# Fitting a nanobody to a bacterial tissue inhibitor of metalloproteinase

The surface this nanobody covers is a patch of strands rich in aromatic side chains, bordered by loops and a short helical stretch. It belongs to a tissue inhibitor of metalloproteinase from Winogradskyella wandonensis.

The target sequence, possibly one domain of the protein: MNDVKTEFKNSDIVLVGKVISKQEIDSEKGKINKFQVKVYRFYKGLNEKKTVAVYSPKGASSCGVNFEIGKVYILYGFEDGVFERYKTGKFAKSETYWTSRCHRNRKYSKQEISLIKKIATN

The starting nanobody: QVQLQESGGGLVQAGGSLRLSCAKSGRNYIVLEFGWFRQAPGKEREFVAAIGLFSGRTNYADSVKGRFTILRDKGMNTAYLQMNSLEPEDTAVYYCAAYAIHGYTGRRLIFWGQGTQVTVSS

Structure prediction before any mutation:
Amino acid sequence: MNDVKTEFKNSDIVLVGKVISKQEIDSEKGKINKFQVKVYRFYKGLNEKKTVAVYSPKGASSCGVNFEIGKVYILYGFEDGVFERYKTGKFAKSETYWTSRCHRNRKYSKQEISLIKKIATN
Amino acid sequence: QVQLQESGGGLVQAGGSLRLSCAKSGRNYIVLEFGWFRQAPGKEREFVAAIGLFSGRTNYADSVKGRFTILRDKGMNTAYLQMNSLEPEDTAVYYCAAYAIHGYTGRRLIFWGQGTQVTVSS
Repeated sequence: MNDVKTEFKNSDIVLVGKVISKQEIDSEKGKINKFQVKVYRFYKGLNEKKTVAVYSPKGASSCGVNFEIGKVYILYGFEDGVFERYKTGKFAKSETYWTSRCHRNRKYSKQEISLIKKIATN
Repeated sequence: QVQLQESGGGLVQAGGSLRLSCAKSGRNYIVLEFGWFRQAPGKEREFVAAIGLFSGRTNYADSVKGRFTILRDKGMNTAYLQMNSLEPEDTAVYYCAAYAIHGYTGRRLIFWGQGTQVTVSS
């Protein structure tokens, strides 16, 4: 398990937000949870949106996240659009975010946020 | 492990059409984005088109806009490249690529197909 500094560095986005809905997307080859998250603050990543979709794999023995609706979480995640970057040679804004429970996602805590703030402002 | 198999290449006259297919197999990864790339003899591999599987967002190289369309099936196992108004300059080996996340580890990887030849004669 990475510490906060390593996890922050390896993530494309770091945010605090409230999970406002959960939708299961069922496919033949796997299940995915789609969460709508009301964003209170981005600490890393490019976003002015107040609500974002965050996707995660689902499964009992997988890295699927089990976020509770109505709870505030610290999220460490990924952007898509990798092949769009090949077109321009520059990073583009993503509209889709991903995470998993194998990352440092957790319920809001002042201790974790304090560590993130030190990393993000220094 | 993900495997990608391209098909649908061949010889076609200028002004003609081809549809390429890329079939995904394997387990434990969730594909987030399919891409098509091409490489002509003596040239670097170049981006052609991409589609985000959950966003549906598409992106194209300027040289193919309006002529090529990237598509996905609803089962998220196959990507297509519809190639219309083909020109001799489109002659290349076409590669499918998949950007995927491992359902258990959260590791992000890009998988490549072996390529399929497209030859456009004048």

All structures and binding effects here are computed, not measured. Each mutant is built on, and compared with, the best design so far, called the baseline. Mutations are always in the binder, whose variable loops are CDR1, CDR2 and CDR3, and numbering is sequential along each chain.

## CDR3 and the target's loops

The first mutation is tyrosine 99 to arginine, replacing a ring that rests on the target's Val82 and Phe83. Predicted binding is reduced. No reliable pose emerges, but a charged group is plausibly a poor match for these hydrophobic neighbours.

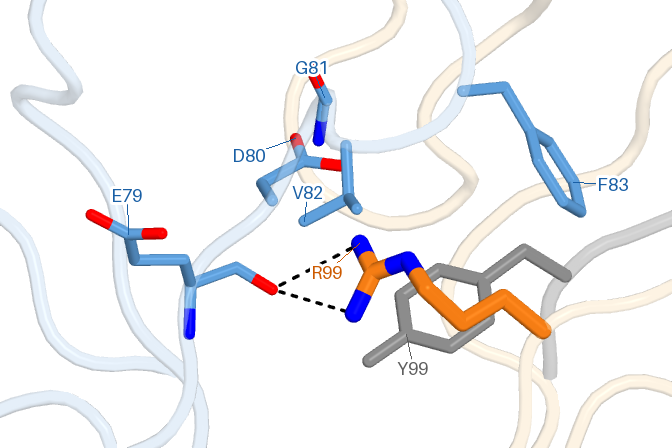
Tyrosine 99 to arginine beside target Val82 and Phe83, with the old side chain gray, the new one orange and target residues blue. Here and below, any dashes link polar atoms that lie close in one sampled model; the text goes by what most predictions agree on, which may be fewer bonds.

Glycine 103 to leucine adds a side chain where the binder makes a backbone hydrogen bond with target Cys63. The mutant ranks higher and becomes the baseline. Leu103 keeps the bond and also lies against target Ser62, so added packing probably explains the gain.

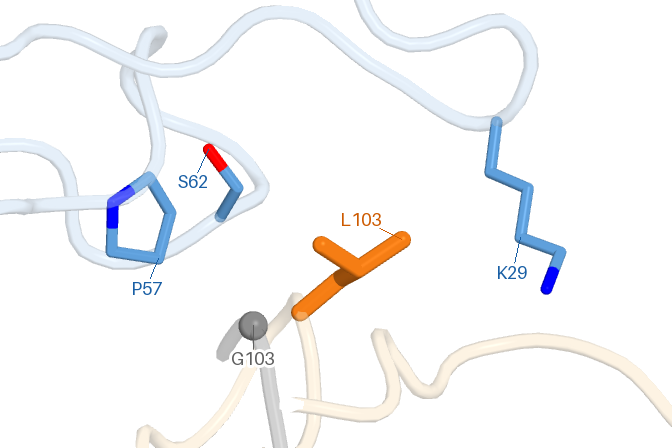
Glycine 103 to leucine, with target Lys29, Pro57 and Ser62.

## Around the target's Gly81 loop

Glutamate 33 to aspartate, glycine 52 to isoleucine and phenylalanine 54 to valine come together. Glu33 lies along target Gly81 to Phe83, Gly52 has no steady contact, and Phe54 covers target Ile32, Tyr55 and Trp98. Predicted binding is improved, and all three carry forward.

Asp33 hydrogen-bonds to the backbone of target Gly81 and Val82, despite the like charge of nearby Asp80. Ile52 reaches Gly81, while Val54 retains the two aromatic partners. The shorter acid and new hydrophobic side chain may fit this loop more snugly, though their shares cannot be separated.

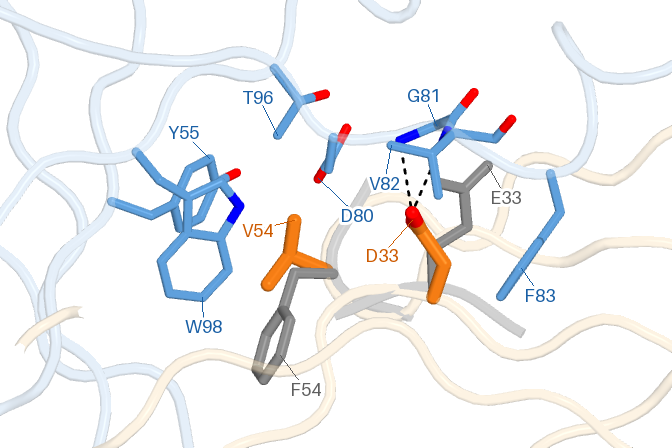
Glutamate 33 to aspartate and phenylalanine 54 to valine, with target Tyr55, Gly81, Val82 and Trp98.

The next mutant combines aspartate 33 to glutamate, leucine 53 to isoleucine and leucine 103 to glycine. Asp33 holds the Gly81 loop, Leu53 has no regular partner, and Leu103 now touches target Pro57. It ranks far lower. Glu33 bonds to the target backbone but approaches negatively charged Glu84, and Gly103 gives up Pro57. Repulsion and lost packing may both contribute.

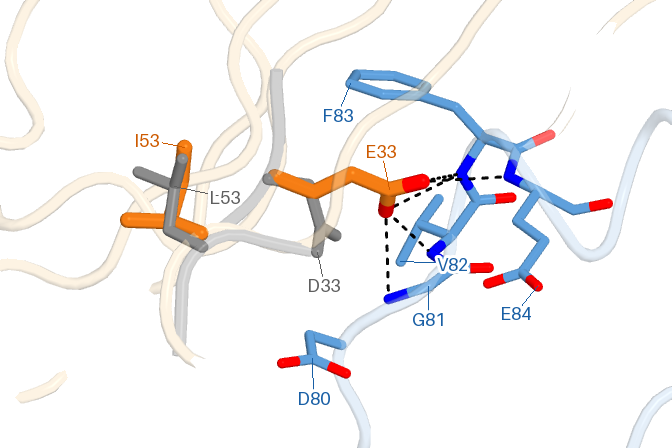
Aspartate 33 to glutamate and leucine 53 to isoleucine, with target Asp80 through Glu84.

Leucine 32 to isoleucine, aspartate 33 to leucine and arginine 108 to serine alter the same region. Beside Asp33, Leu32 touches target Phe78, Asp80 and Trp98, while Arg108 also meets Phe78. The combination is predicted to weaken binding greatly. The pose is uncertain, but a leucine side chain cannot supply aspartate's hydrogen bonds, which is one possible cause.

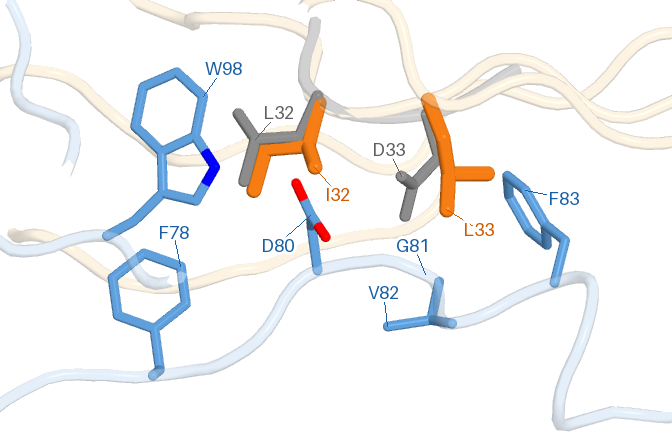
Aspartate 33 to leucine and leucine 32 to isoleucine, overlaid on the earlier pose near target Phe78, Gly81 and Trp98.

Aspartate 33 to glutamate is also tried with valine 54 to tyrosine and tyrosine 104 to serine. Val54 touches target Tyr55 and Trp98, and Tyr104 touches Ser61 and Ser62. Predicted binding is reduced. Tyr54 adds target Ile32, but Ser104 only grazes its loop and Ile52 leaves Gly81. The losses seem to outweigh the gains.

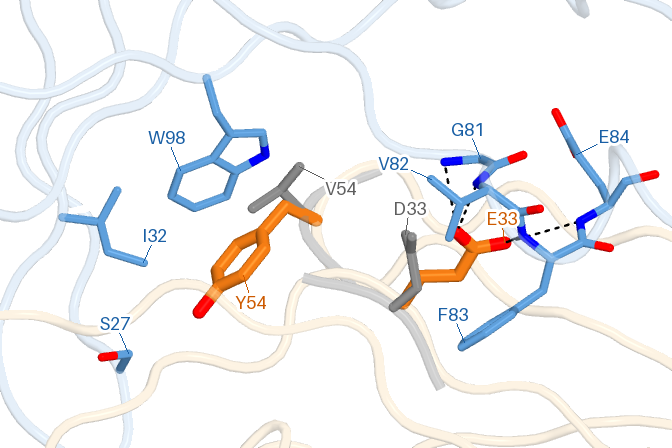
Aspartate 33 to glutamate and valine 54 to tyrosine, with target Ile32, Gly81 through Glu84, and Trp98.

Isoleucine 52 to phenylalanine changes a single residue against target Gly81. This mutant ranks far lower. The ring still touches Gly81, but binder Ala50 loses target Phe83, and binder Arg57 loses Lys93 and Ser94. Phenylalanine is probably too bulky to fit without displacing its neighbours.

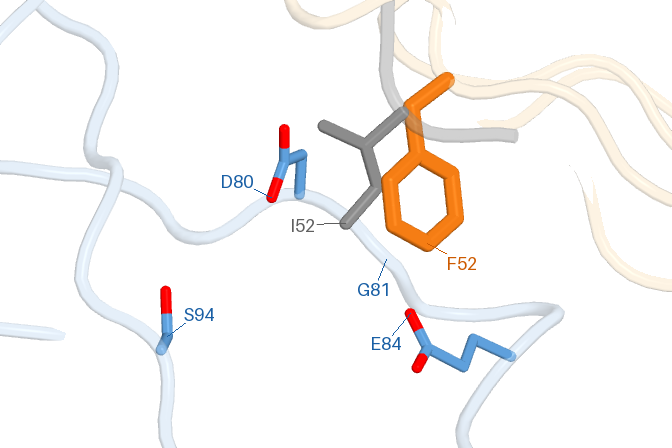
Isoleucine 52 to phenylalanine, with target Asp80, Gly81, Glu84 and Ser94.

## The target's strands around Pro57 and Phe78

Threonine 105 to asparagine, arginine 108 to glycine and isoleucine 110 to tyrosine all fall in CDR3. Thr105 skims target Cys63 and Cys102, Arg108 leans on Phe78, and Ile110 meets Phe83. Predicted binding is sharply reduced. Asn105 gains a hydrogen bond and Tyr110 adds target Val82, yet Gly108 hardly reaches Phe78 and binder Leu32 loses it too. Uncovering that ring may be the cost.

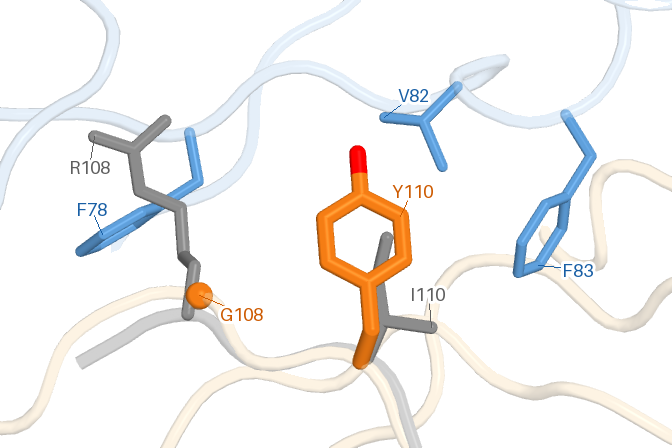
Isoleucine 110 to tyrosine and arginine 108 to glycine near target Phe78, Val82 and Phe83, with the old binder overlaid on the new pose.

Tyrosine 29 to phenylalanine, phenylalanine 34 to leucine and glycine 106 to tryptophan replace residues with little or no target contact. Together they are predicted to impair binding. Trp106 spreads over a patch including target Pro57, Phe78 and Trp98, while binder Ile30 and Leu32 lose contacts there. The large ring may simply compete with existing packing.

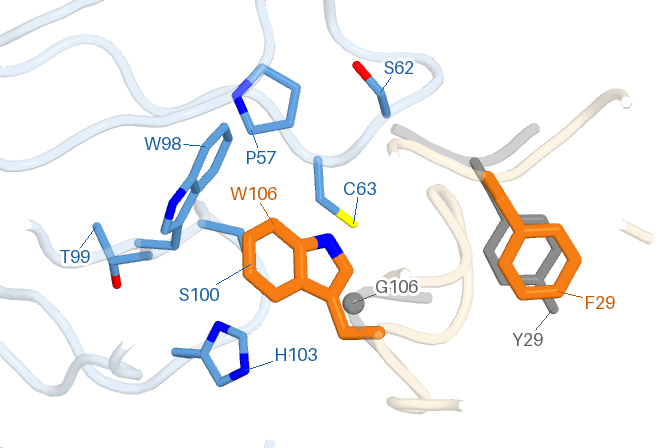
Glycine 106 to tryptophan and tyrosine 29 to phenylalanine, with target Pro57, Trp98 and His103.

Next come isoleucine 30 to leucine, isoleucine 101 to methionine and tyrosine 104 to arginine. On the target, Ile30 touches Lys31, Ile32 and Pro57, Ile101 touches Phe78, and Tyr104 touches Ser61 and Ser62. The mutant ranks higher and is the new baseline.

Leu30 now spans target Pro57 and Trp98, Met101 bridges Pro57 and Phe78, and Arg104 makes scant contact. Side chains that do not branch next to the backbone may settle better on this hydrophobic patch, although no mutation is tested alone.

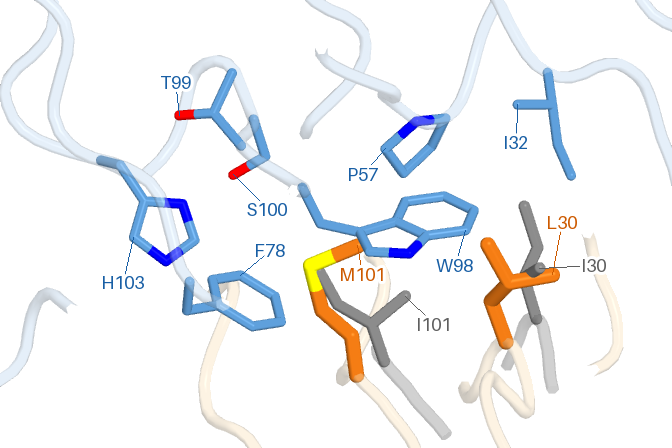
Isoleucine 101 to methionine and isoleucine 30 to leucine, with target Pro57, Phe78 and Trp98.

Another mutant carries tyrosine 99 to tryptophan, methionine 101 to tyrosine and arginine 104 to tyrosine. Tyr99 now covers target Phe78, Val82 and Phe83, alongside the Met101 bridge. Predicted binding is greatly reduced. Tyr104 regains target Ser61, but Trp99 loses Phe78, and both Tyr101 and Leu103 miss Pro57. The larger rings appear to fit poorly.

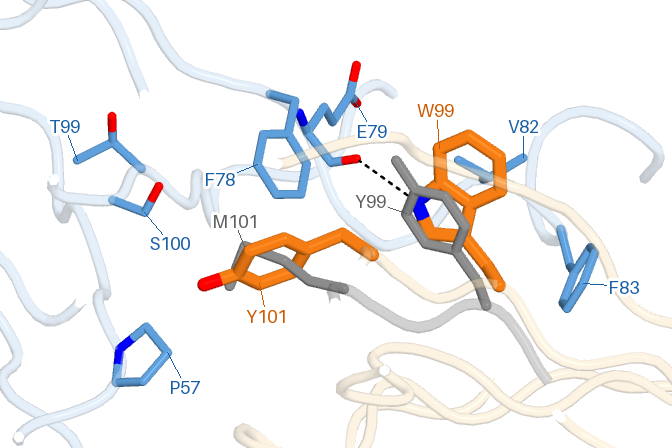
Methionine 101 to tyrosine and tyrosine 99 to tryptophan, with target Pro57, Phe78, Val82 and Phe83.

Leucine 30 to proline, phenylalanine 34 to glutamine and leucine 103 to methionine replace both leucines on target Pro57 and a ring that brushes Phe83. The result ranks far lower. Pro30 loses target Trp98, while Met103 touches Ser62 without the backbone bond to Cys63. Proline and glutamine might also disturb the nanobody's own shape.

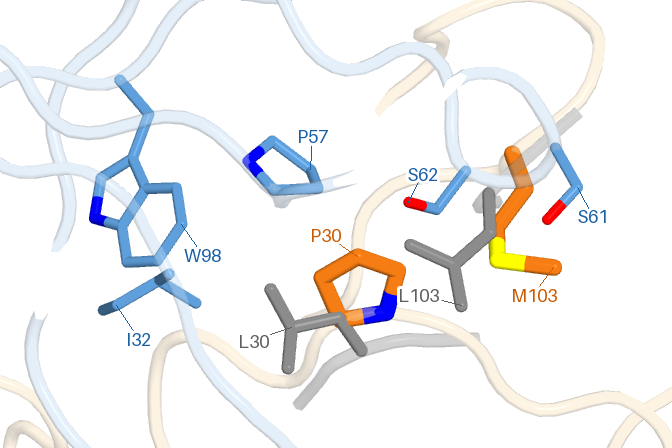
Leucine 103 to methionine and leucine 30 to proline, with target Pro57, Ser62 and Trp98.

## The target's helix at Phe83 and Glu84

Arginine 57 to tyrosine, asparagine 59 to valine and alanine 97 to histidine change residues facing the helix. Arg57 forms a salt bridge with target Glu84, Asn59 hydrogen-bonds to it, and Ala97 sits against Phe83. These mutations are predicted to impair binding severely. The binder shifts, Tyr57 lands by target Cys102 and His103, and Asp33 loses its hydrogen bonds. Removing Glu84's partners and crowding Phe83 are both plausible causes.

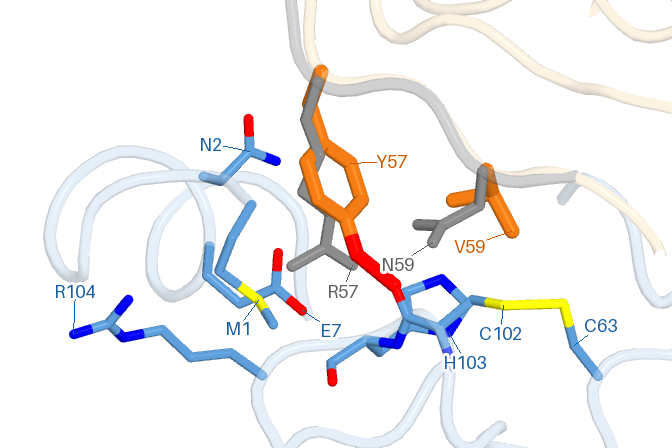
Arginine 57 to tyrosine and asparagine 59 to valine near target Cys102 and His103, with the old binder overlaid on the new pose.

Aspartate 33 to glutamate, isoleucine 52 to glutamine and alanine 97 to glycine affect contacts with the target's Gly81 loop, Ser94 and Phe83. Predicted binding is reduced. Gln52 hydrogen-bonds to target Glu84 but leaves Gly81 and Ser94, and Gly97 scarcely meets Phe83. Glu33 again bonds to the backbone, yet polar contacts apparently cannot replace the lost packing.

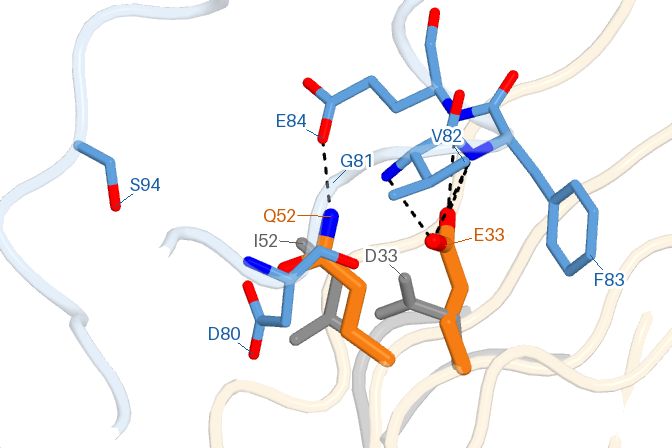
Aspartate 33 to glutamate and isoleucine 52 to glutamine, with target Asp80 through Glu84, and Ser94.

Aspartate 33 to tyrosine, arginine 57 to asparagine and arginine 104 to lysine replace the partners of target Gly81 and Glu84, plus a peripheral residue. The mutant ranks far lower. With no dependable pose, loss of the aspartate's hydrogen bonds and the salt bridge is only a likely explanation.

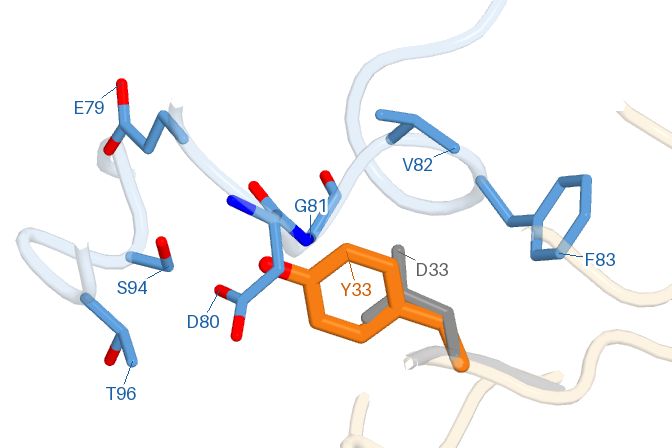
Aspartate 33 to tyrosine, overlaid on the earlier pose near target Glu79 through Phe83.

## The edges of CDR1 and CDR2

Tyrosine 29 to arginine changes a residue with no lasting target contact. Predicted binding is essentially unchanged, and the baseline stays. Arg29 finds no partner either, which probably explains the tolerance.

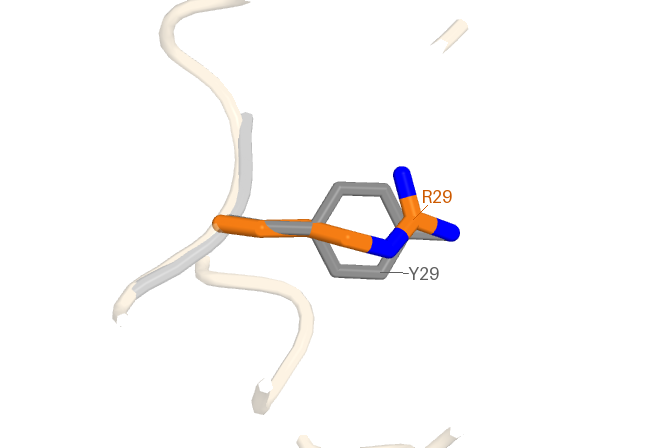
Tyrosine 29 to arginine, with no target residue close enough to draw.

Serine 55 to glycine removes a side chain that just brushes target Thr96. The mutant ranks about level with the baseline and is not kept. Binder Leu53 gains target Trp98, while Ile52 loses Gly81 and Arg57 loses Lys93 and Ser94. Those contacts alone therefore seem unlikely to explain the earlier setbacks.

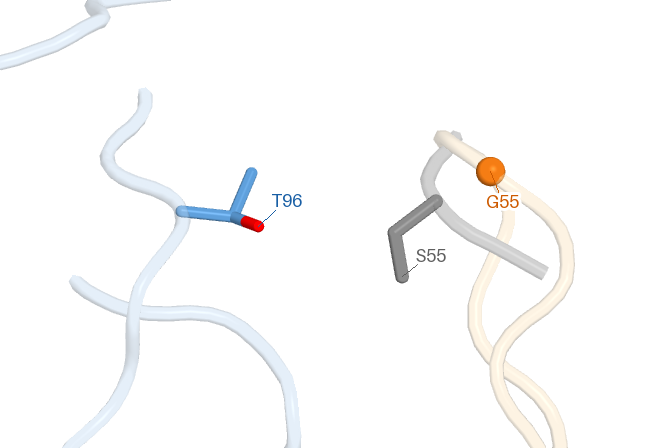
Serine 55 to glycine beside target Thr96.

## What this target wants from a binder

The best design carries Leu30, Asp33, Ile52, Val54, Met101, Leu103 and Arg104. It ranks far higher than the start, with a confidently predicted interface.

Its sequence: QVQLQESGGGLVQAGGSLRLSCAKSGRNYLVLDFGWFRQAPGKEREFVAAIILVSGRTNYADSVKGRFTILRDKGMNTAYLQMNSLEPEDTAVYYCAAYAMHLRTGRRLIFWGQGTQVTVSS

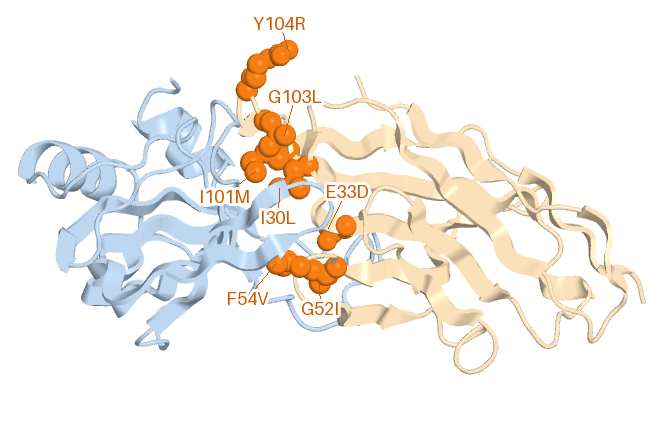
The final complex, with the target pale blue, the binder pale orange and side chains that differ from the start as orange spheres.

The predictions favor a hydrophobic enclosure for target Phe83, built from binder Phe37, Phe47, Ala50, Ala97, Tyr99 and Ile110. Across target Pro57, Phe78 and Trp98, they favor medium-sized nonpolar side chains at binder positions 30, 32, 101 and 103, helped by Val54 and Arg108. Of the retained mutations, only Leu103 shows its benefit in isolation.

The preferred polar contacts are a short acid at binder position 33 for the backbone of target Gly81 and Val82, binder Arg57 and Asn59 for target Glu84, and a backbone bond from position 103 to target Cys63. Binder positions 29 and 55 tolerate the changes tried.

The clearest things to avoid are arginine at binder position 99 and phenylalanine at 52. Combined mutants also caution against replacing Asp33, uncovering target Phe78 or adding large rings to CDR3. In these predictions, a new contact seldom pays when it displaces packing that is already there.